The target is bacteriophage lambda head decoration protein D, from Pseudomonas.

Target sequence: MKYDIVKQGPRTAAFLLSEGNGQRSREQIILAAGAADLPAGQVLSKTSEGKYVAFEAPAEGATVEVAILYEGRSGDANADRDATGIVRECEVIESLLIGVTDPAKASLAAAGIILR

Starting nanobody, numbered sequentially: QVQLQESGGGLVQPGGSLRLSCAASGFTFSYYSMSWVRQAPGEGREWVSYINYYNGRTYYADSVKGRFTIARDNVKNTLYLLMDSLKSDDTAVYYCARGGGGGGLRYLDYEGAVWGQGTQVTVSS

Modelled complex:
Amino acid sequence: MKYDIVKQGPRTAAFLLSEGNGQRSREQIILAAGAADLPAGQVLSKTSEGKYVAFEAPAEGATVEVAILYEGRSGDANADRDATGIVRECEVIESLLIGVTDPAKASLAAAGIILR
Amino acid sequence: QVQLQESGGGLVQPGGSLRLSCAASGFTFSYYSMSWVRQAPGEGREWVSYINYYNGRTYYADSVKGRFTIARDNVKNTLYLLMDSLKSDDTAVYYCARGGGGGGLRYLDYEGAVWGQGTQVTVSS
Repeated sequence: MKYDIVKQGPRTAAFLLSEGNGQRSREQIILAAGAADLPAGQVLSKTSEGKYVAFEAPAEGATVEVAILYEGRSGDANADRDATGIVRECEVIESLLIGVTDPAKASLAAAGIILR
Repeated sequence: QVQLQESGGGLVQPGGSLRLSCAASGFTFSYYSMSWVRQAPGEGREWVSYINYYNGRTYYADSVKGRFTIARDNVKNTLYLLMDSLKSDDTAVYYCARGGGGGGLRYLDYEGAVWGQGTQVTVSS
């Protein structure tokens, strides 16, 4: 595998403006094995296996469970990676997120994640 | 209505080149990462390459790295695989797929995954 140099995004949780009481927006998640590095602020979608990947839009008009990666993770094509995801009920700085498209915005809104 | 159609396969000699195309329709192409996957006779599917929708970064299986180039044209809604220095081991049906979530076959088993019909590449002297 050719080694790709991936620019690290903003440091942990720079995108997060506010969250509900008791840090209820955060969960431990599993990032599916994959070659792509994922920076902090990466929008993720949950697969049918319950693992997260870089956001993949669902069928048009639908939403999908989403998370925003709290702290960056290097790619690993051979192993899943433990991570922390922001999964609900918070406010974030849109310009610091990675992979935000109209389908991603719809899914983020469904999770109660407000883009500022 | 969502469709992916591969073309550009054929018979080529070892060391030759081919360009595969995948025409996409029925969805907003620019919103999706895309993958190439291949299946040789009598074998399982093998992930080949992946391109991110949001930053255009590309990833390759070790078996093709340095020889194949994935590219996309969001105006023409077309995915490409430029194959150089072809070997007999590259003989396979090549599929394009919508998705791939970071590279690998496991990411293509989700509700939004879409596969093309495939195009045959045969590398033979």

All structures and effects on binding described here come from computation, not from experiment.

The first trial makes Ser33→Thr in the binder's CDR1, where the serine grazes target Glu56. Predicted binding is much weaker, and the starting design remains the parent sequence. The variant has no reliable pose, so contacts cannot explain the cost of one added methyl group.

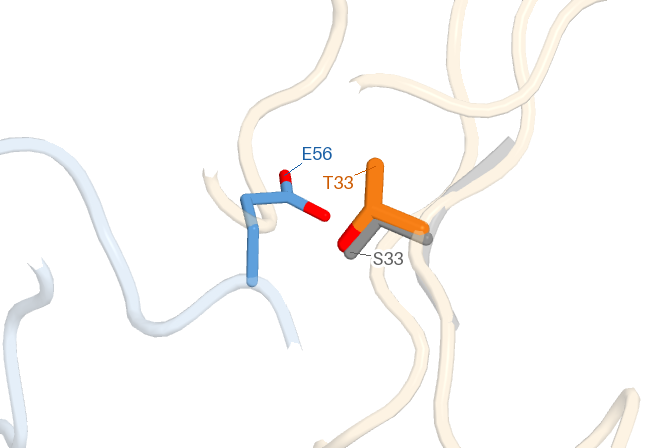
Ser33→Thr near target Glu56, overlaid on the parent pose, with the old side chain gray, the new one orange and target residues blue. These views use one predicted model apiece and draw its polar contacts as dashes; the description keeps to bonds found in a majority of the models.

Gly101→Val alters a CDR3 glycine whose backbone hydrogen-bonds to target Glu56. The substitution is predicted to be very harmful and is dropped. No dependable complex emerges, perhaps because a branched side chain lacks room or restricts the backbone shape that the bond needs.

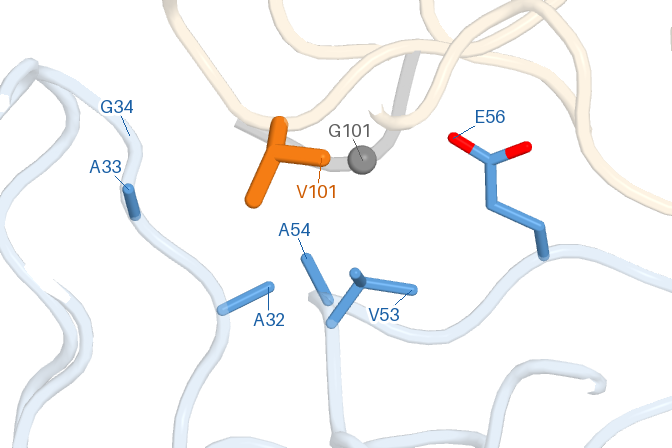
Gly101→Val with target Ala32 to Gly34, Val53, Ala54 and Glu56.

Gly101→Leu + Gly103→Tyr + Asp109→Ser changes the same glycine and two other CDR3 residues. Gly103 brushes target Ala33 to Ala35, and the Asp109 backbone hydrogen-bonds to target Ser48. Predicted binding is weaker, so the parent sequence stays. The variant cannot be placed with confidence. Bulk in the glycine run is a plausible cause, though the three effects cannot be separated.

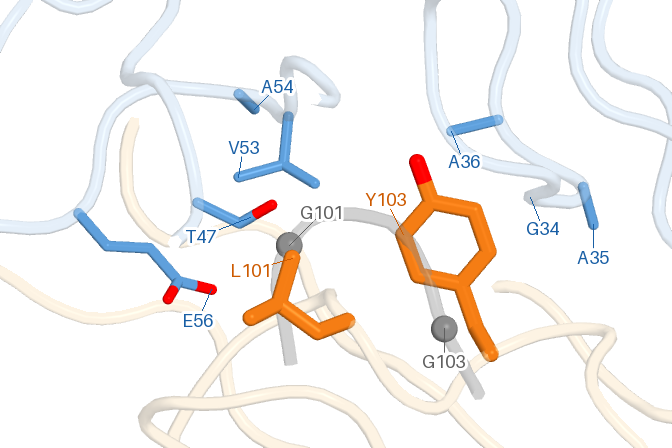
Gly101→Leu and Gly103→Tyr near target Gly34 to Ala36, Val53 and Glu56.

Arg106→Asp reverses a CDR3 charge that forms salt bridges with target Glu49 and Asp80 but also lies near target Lys51. It is predicted to be harmless, with no gain, and is not kept. The bridges vanish, and binder Asp106 and Asp109 both sit near the like charge of target Glu49. The bridges apparently add little overall, possibly because repulsion from the lysine offsets them.

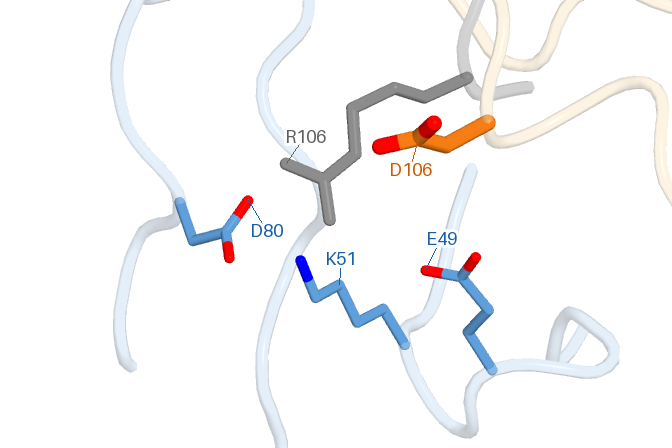
Arg106→Asp with target Glu49, Lys51 and Asp80.

In CDR1, Phe27→Leu replaces a ring that only just reaches target Glu60. Predicted binding is essentially unchanged, and the parent sequence keeps phenylalanine. Leucine makes the same marginal contact, suggesting that the ring matters little to the interface.

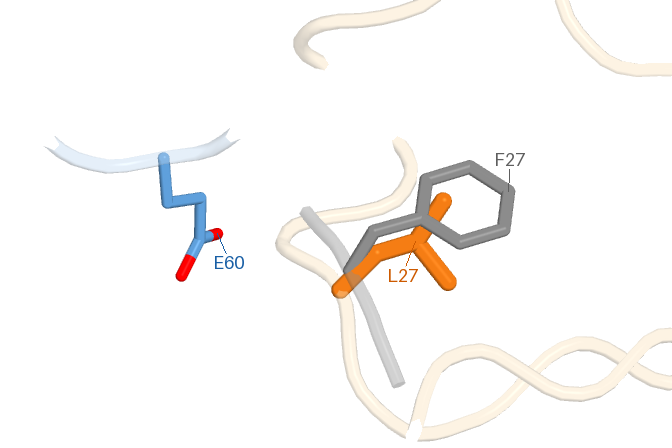
Phe27→Leu beside target Glu60.

Tyr50→Ser shrinks a CDR2 residue in light contact with target Glu56. Predicted binding is stronger, and the variant becomes the parent sequence. Ser50 has no lasting target contact, but the binder shifts: its Tyr54 now rests against target Ala54, and its Arg98 forms a salt bridge with target Glu60. The benefit therefore seems indirect, arising from how the binder settles.

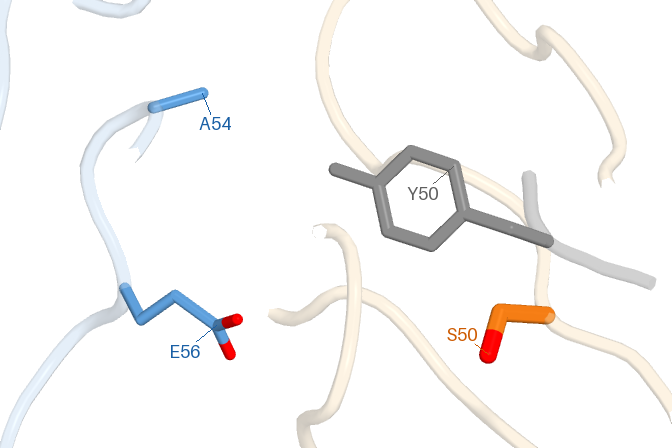
Tyr50→Ser with target Ala54 and Glu56.

Tyr31→Asp + Tyr54→Phe + Gly56→Asp spans CDR1 and CDR2. Tyr31 lies against target Thr101, Asp102 and Pro103 and hydrogen-bonds to that aspartate. Tyr54 covers target Gln42, Ala54, Ile98 and Gly99, while Gly56 has no consistent partner. The combination is predicted to be harmful and is set aside. Asp31 retains only target Thr101 and Phe54 loses target Gly99, although binder Tyr53 and Tyr107 gain hydrogen bonds to the target backbone. Lost packing and a new negative charge near target Asp102 may both contribute.

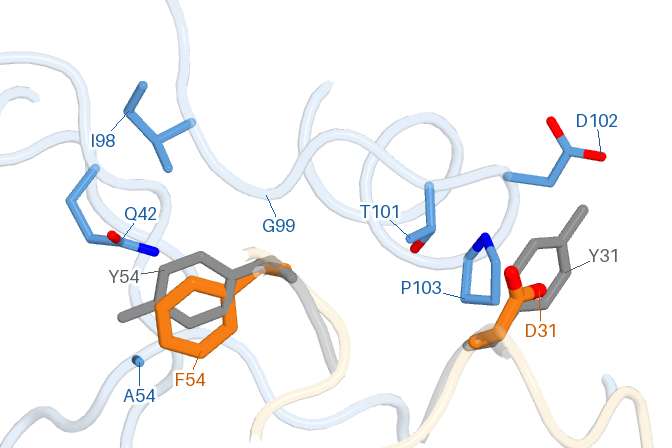
Tyr31→Asp and Tyr54→Phe with target Gln42, Ala54, Ile98, Gly99 and Thr101 to Pro103.

Glu111→Asp shortens a CDR3 side chain resting on target Ala59. This is predicted to be helpful and enters the parent sequence. Asp111 keeps that contact, while binder Arg106 loses both its bridge to target Glu49 and its proximity to target Lys51. The shorter acid may fit this loop better, but the contacts offer no clear explanation.

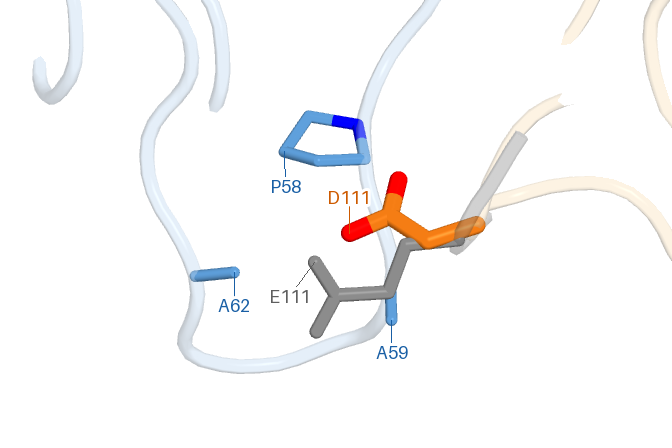
Glu111→Asp with target Pro58, Ala59 and Ala62.

Tyr31→Asp + Tyr54→Phe + Tyr110→Gly revisits the tyrosines on the target's Thr101 and Ile98 patches. It also removes a CDR3 ring that leans on target Glu56 and hydrogen-bonds to the backbone of target Ala57. Predicted binding is far weaker, and the set is discarded. No reliable pose remains. Stripping rings from two loops probably removes too much contact, though no substitution is tested alone.

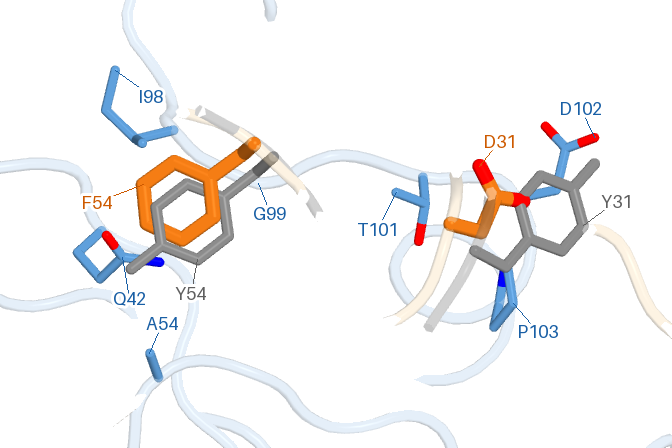
Tyr31→Asp and Tyr54→Phe among target Gln42, Ala54, Ile98, Gly99 and Thr101 to Pro103.

Ser33→Thr is now made in the parent sequence carrying Ser50 and Asp111, where Ser33 still skims target Glu56. It is predicted to be very harmful and is not retained. Thr33 keeps the faint contact, but the binder moves. Its Tyr31 loses packing on target Asp102, and its Tyr54 loses packing on target Gln42 and Ala54. New hydrogen bonds to target Gln42, Ala35 and Ala36 apparently fail to compensate.

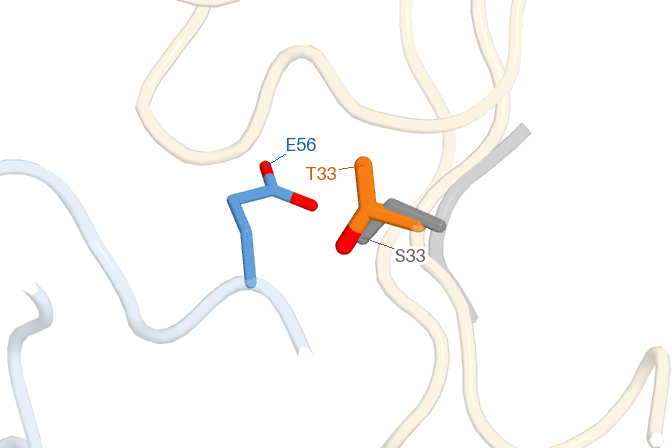
Ser33→Thr beside target Glu56.

Ser33→Thr + Ser50→Phe + Asp109→Asn involves all three CDRs. Ser33 and Asp109 lightly touch target Glu56 and Ser48, respectively, and Ser50 has no stable target contact. Predicted binding is stronger, and all three substitutions join the parent sequence. The new residues touch the target no more than the old ones, and binder Tyr32 loses its hydrogen bond to the backbone of target Pro58, so contacts do not explain the gain. Since Thr33 alone fares badly with either Tyr50 or Ser50, its effect seems to depend on context. Phe50 might accommodate it within the binder, but Asn109 could also matter.

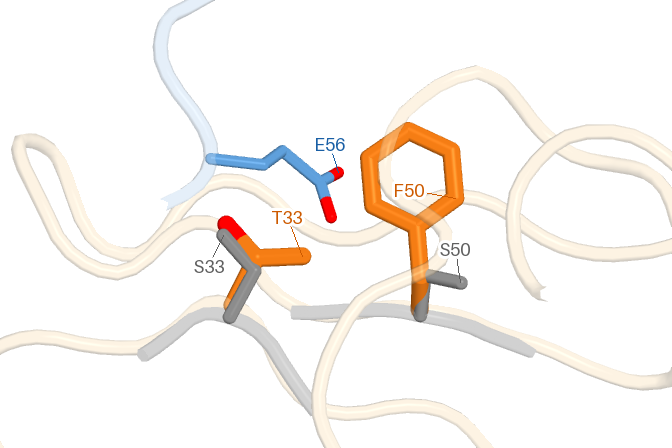
Ser33→Thr and Ser50→Phe with target Glu56.

Tyr53→Leu + Asp111→Tyr + Gly112→Leu alters two patches. In CDR2, Tyr53 sits against target Phe55, Gly99 and Thr101 and hydrogen-bonds to that glycine's backbone. In CDR3, Asp111 rests on target Pro58 and Ala59, and Gly112 grazes the same loop. With predicted binding much weaker, the parent sequence stands. The pose is uncertain, but leucine cannot replace the tyrosine's hydroxyl, and the larger CDR3 residues may crowd the target loop.

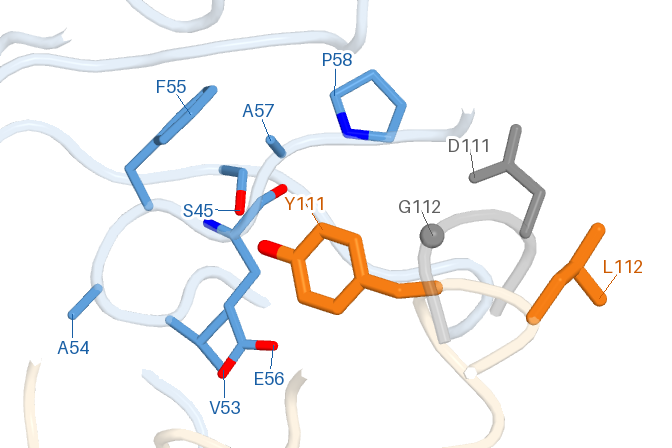
Asp111→Tyr and Gly112→Leu overlaid on the parent pose, with target Ser45 and Val53 to Pro58.

In Tyr54→Phe + Gly101→Pro + Arg106→Gly, the original tyrosine covers the patch around target Ile98, the glycine bonds to target Glu56, and the arginine now just brushes target Ala33. The trio is predicted to be very harmful and is dropped. Phe54 loses target Gly99, Pro101 only skims target Ala33 to Ala35, and Gly106 has no lasting contact. The shifted binder brings its Phe50 onto target Ala35 and Ala36 but loses the salt bridge to target Glu60. Proline is a reasonable suspect, since it stiffens the loop and has no backbone NH to donate.

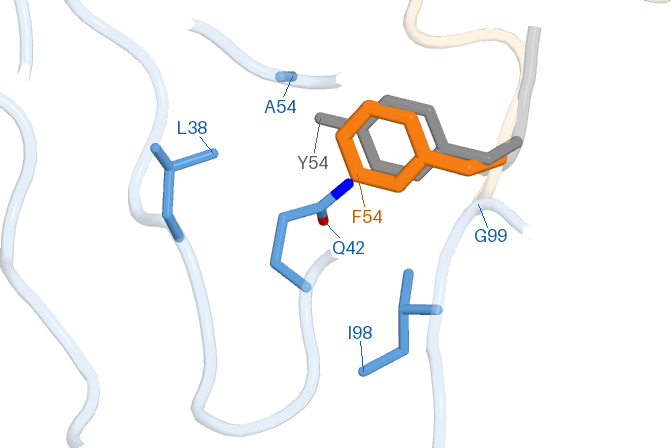
Tyr54→Phe with target Leu38, Gln42, Ala54, Ile98 and Gly99.

Tyr32→Val replaces the CDR1 ring lying on target Ala57. Predicted binding is far weaker, so tyrosine stays. The variant finds no convincing pose. Short, branched valine probably cannot cover the small alanine as the ring does, and it may also reshape CDR1.

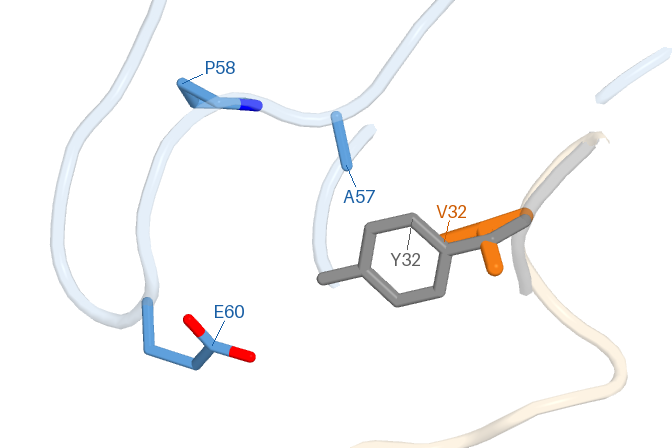
Tyr32→Val overlaid on the parent pose, with target Ala57, Pro58 and Glu60.

Tyr53→Trp + Gly100→His + Gly102→Phe enlarges three binder residues. Tyr53 contacts target Phe55, Gly99 and Thr101, the Gly100 backbone bonds to target Glu56, and Gly102 grazes target Ala33, Gly34 and Glu56. The change is predicted to be severely harmful and is not adopted. With no trustworthy pose to inspect, crowding around target Glu56 is only a plausible guess.

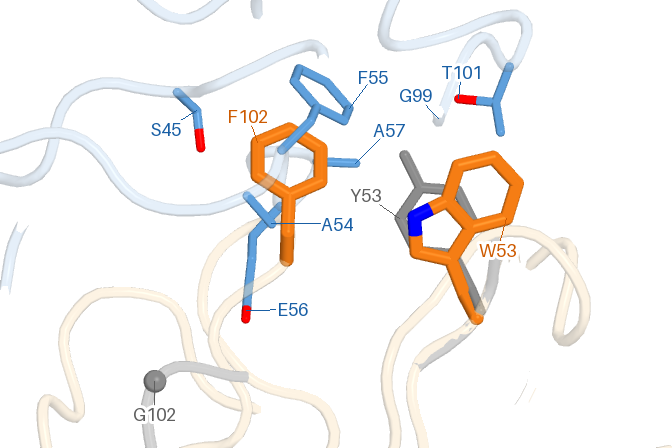
Tyr53→Trp and Gly102→Phe overlaid on the parent pose, near target Ala54 to Ala57, Gly99 and Thr101.

Gly102→Asn adds a modest polar side chain where CDR3 brushes target Ala33, Gly34 and Glu56. Predicted binding is much weaker, and glycine is retained. Asn102 makes a backbone-to-backbone hydrogen bond with target Ala35, but the binder shifts. Its Tyr53 gives up target Gly99 for a bond to the backbone of target Phe55, and its Tyr31 loses packing on target Asp102. Even this side chain seems enough to displace the other loops.

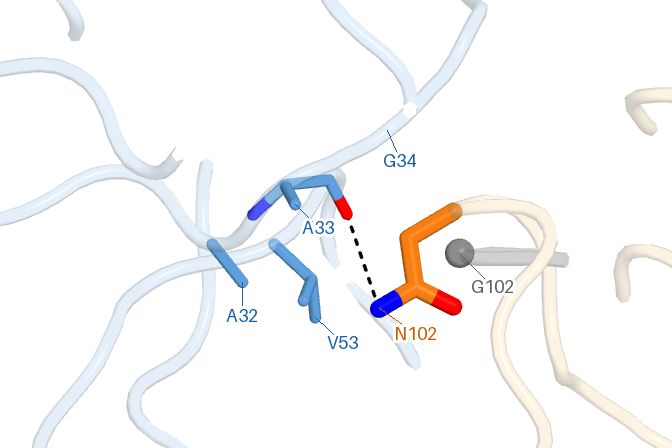
Gly102→Asn with target Ala32 to Gly34 and Val53.

The best design comes from the eleventh trial and differs from the start by Ser33→Thr + Tyr50→Phe + Asp109→Asn + Glu111→Asp. Its predicted binding is far stronger than the starting design's, and its interface is modelled with confidence.

Final sequence: QVQLQESGGGLVQPGGSLRLSCAASGFTFSYYTMSWVRQAPGEGREWVSFINYYNGRTYYADSVKGRFTIARDNVKNTLYLLMDSLKSDDTAVYYCARGGGGGGLRYLNYDGAVWGQGTQVTVSS

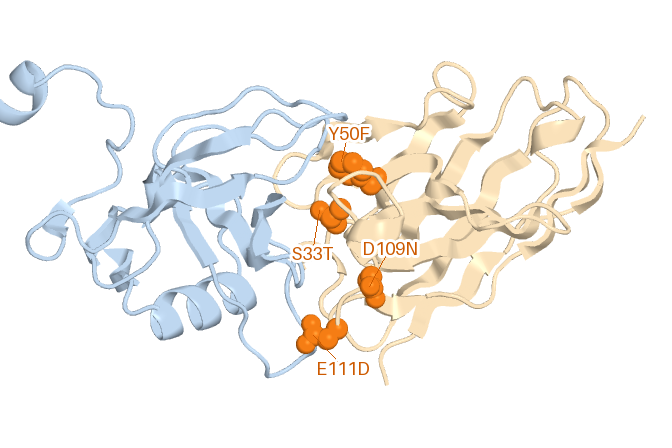
The final complex, with the target pale blue, the binder pale orange and side chains that differ from the start as orange spheres.

Against this target, the predictions favor a broad face of tyrosines, whose rings can cover small residues while their hydroxyls reach polar groups. Binder Tyr31 sits on target Thr101 to Pro103, Tyr32 on target Ala57, Tyr53 on target Phe55 and Gly99, and Tyr54 on target Gln42, Ala54 and Ile98. Binder Tyr59 adds target Ala35 and Ala36, Tyr107 target Ala32 and Val53, and Tyr110 target Glu56. Of these, only Tyr32 is tested by a single substitution.

The models also favor glycine at binder positions 100 to 102, with the first two offering backbone hydrogen bonds to target Glu56. Nearby, binder Arg98 pairs with target Glu60, and the short Asp111 suits target Pro58 and Ala59. The predictions argue against adding side chains to those glycines or removing the contacting rings, whereas binder positions 27 and 106 tolerate the single substitutions tried. Binder positions 33, 50 and 109 are best treated as a set, because Thr33 is favored only together with Phe50 and Asn109.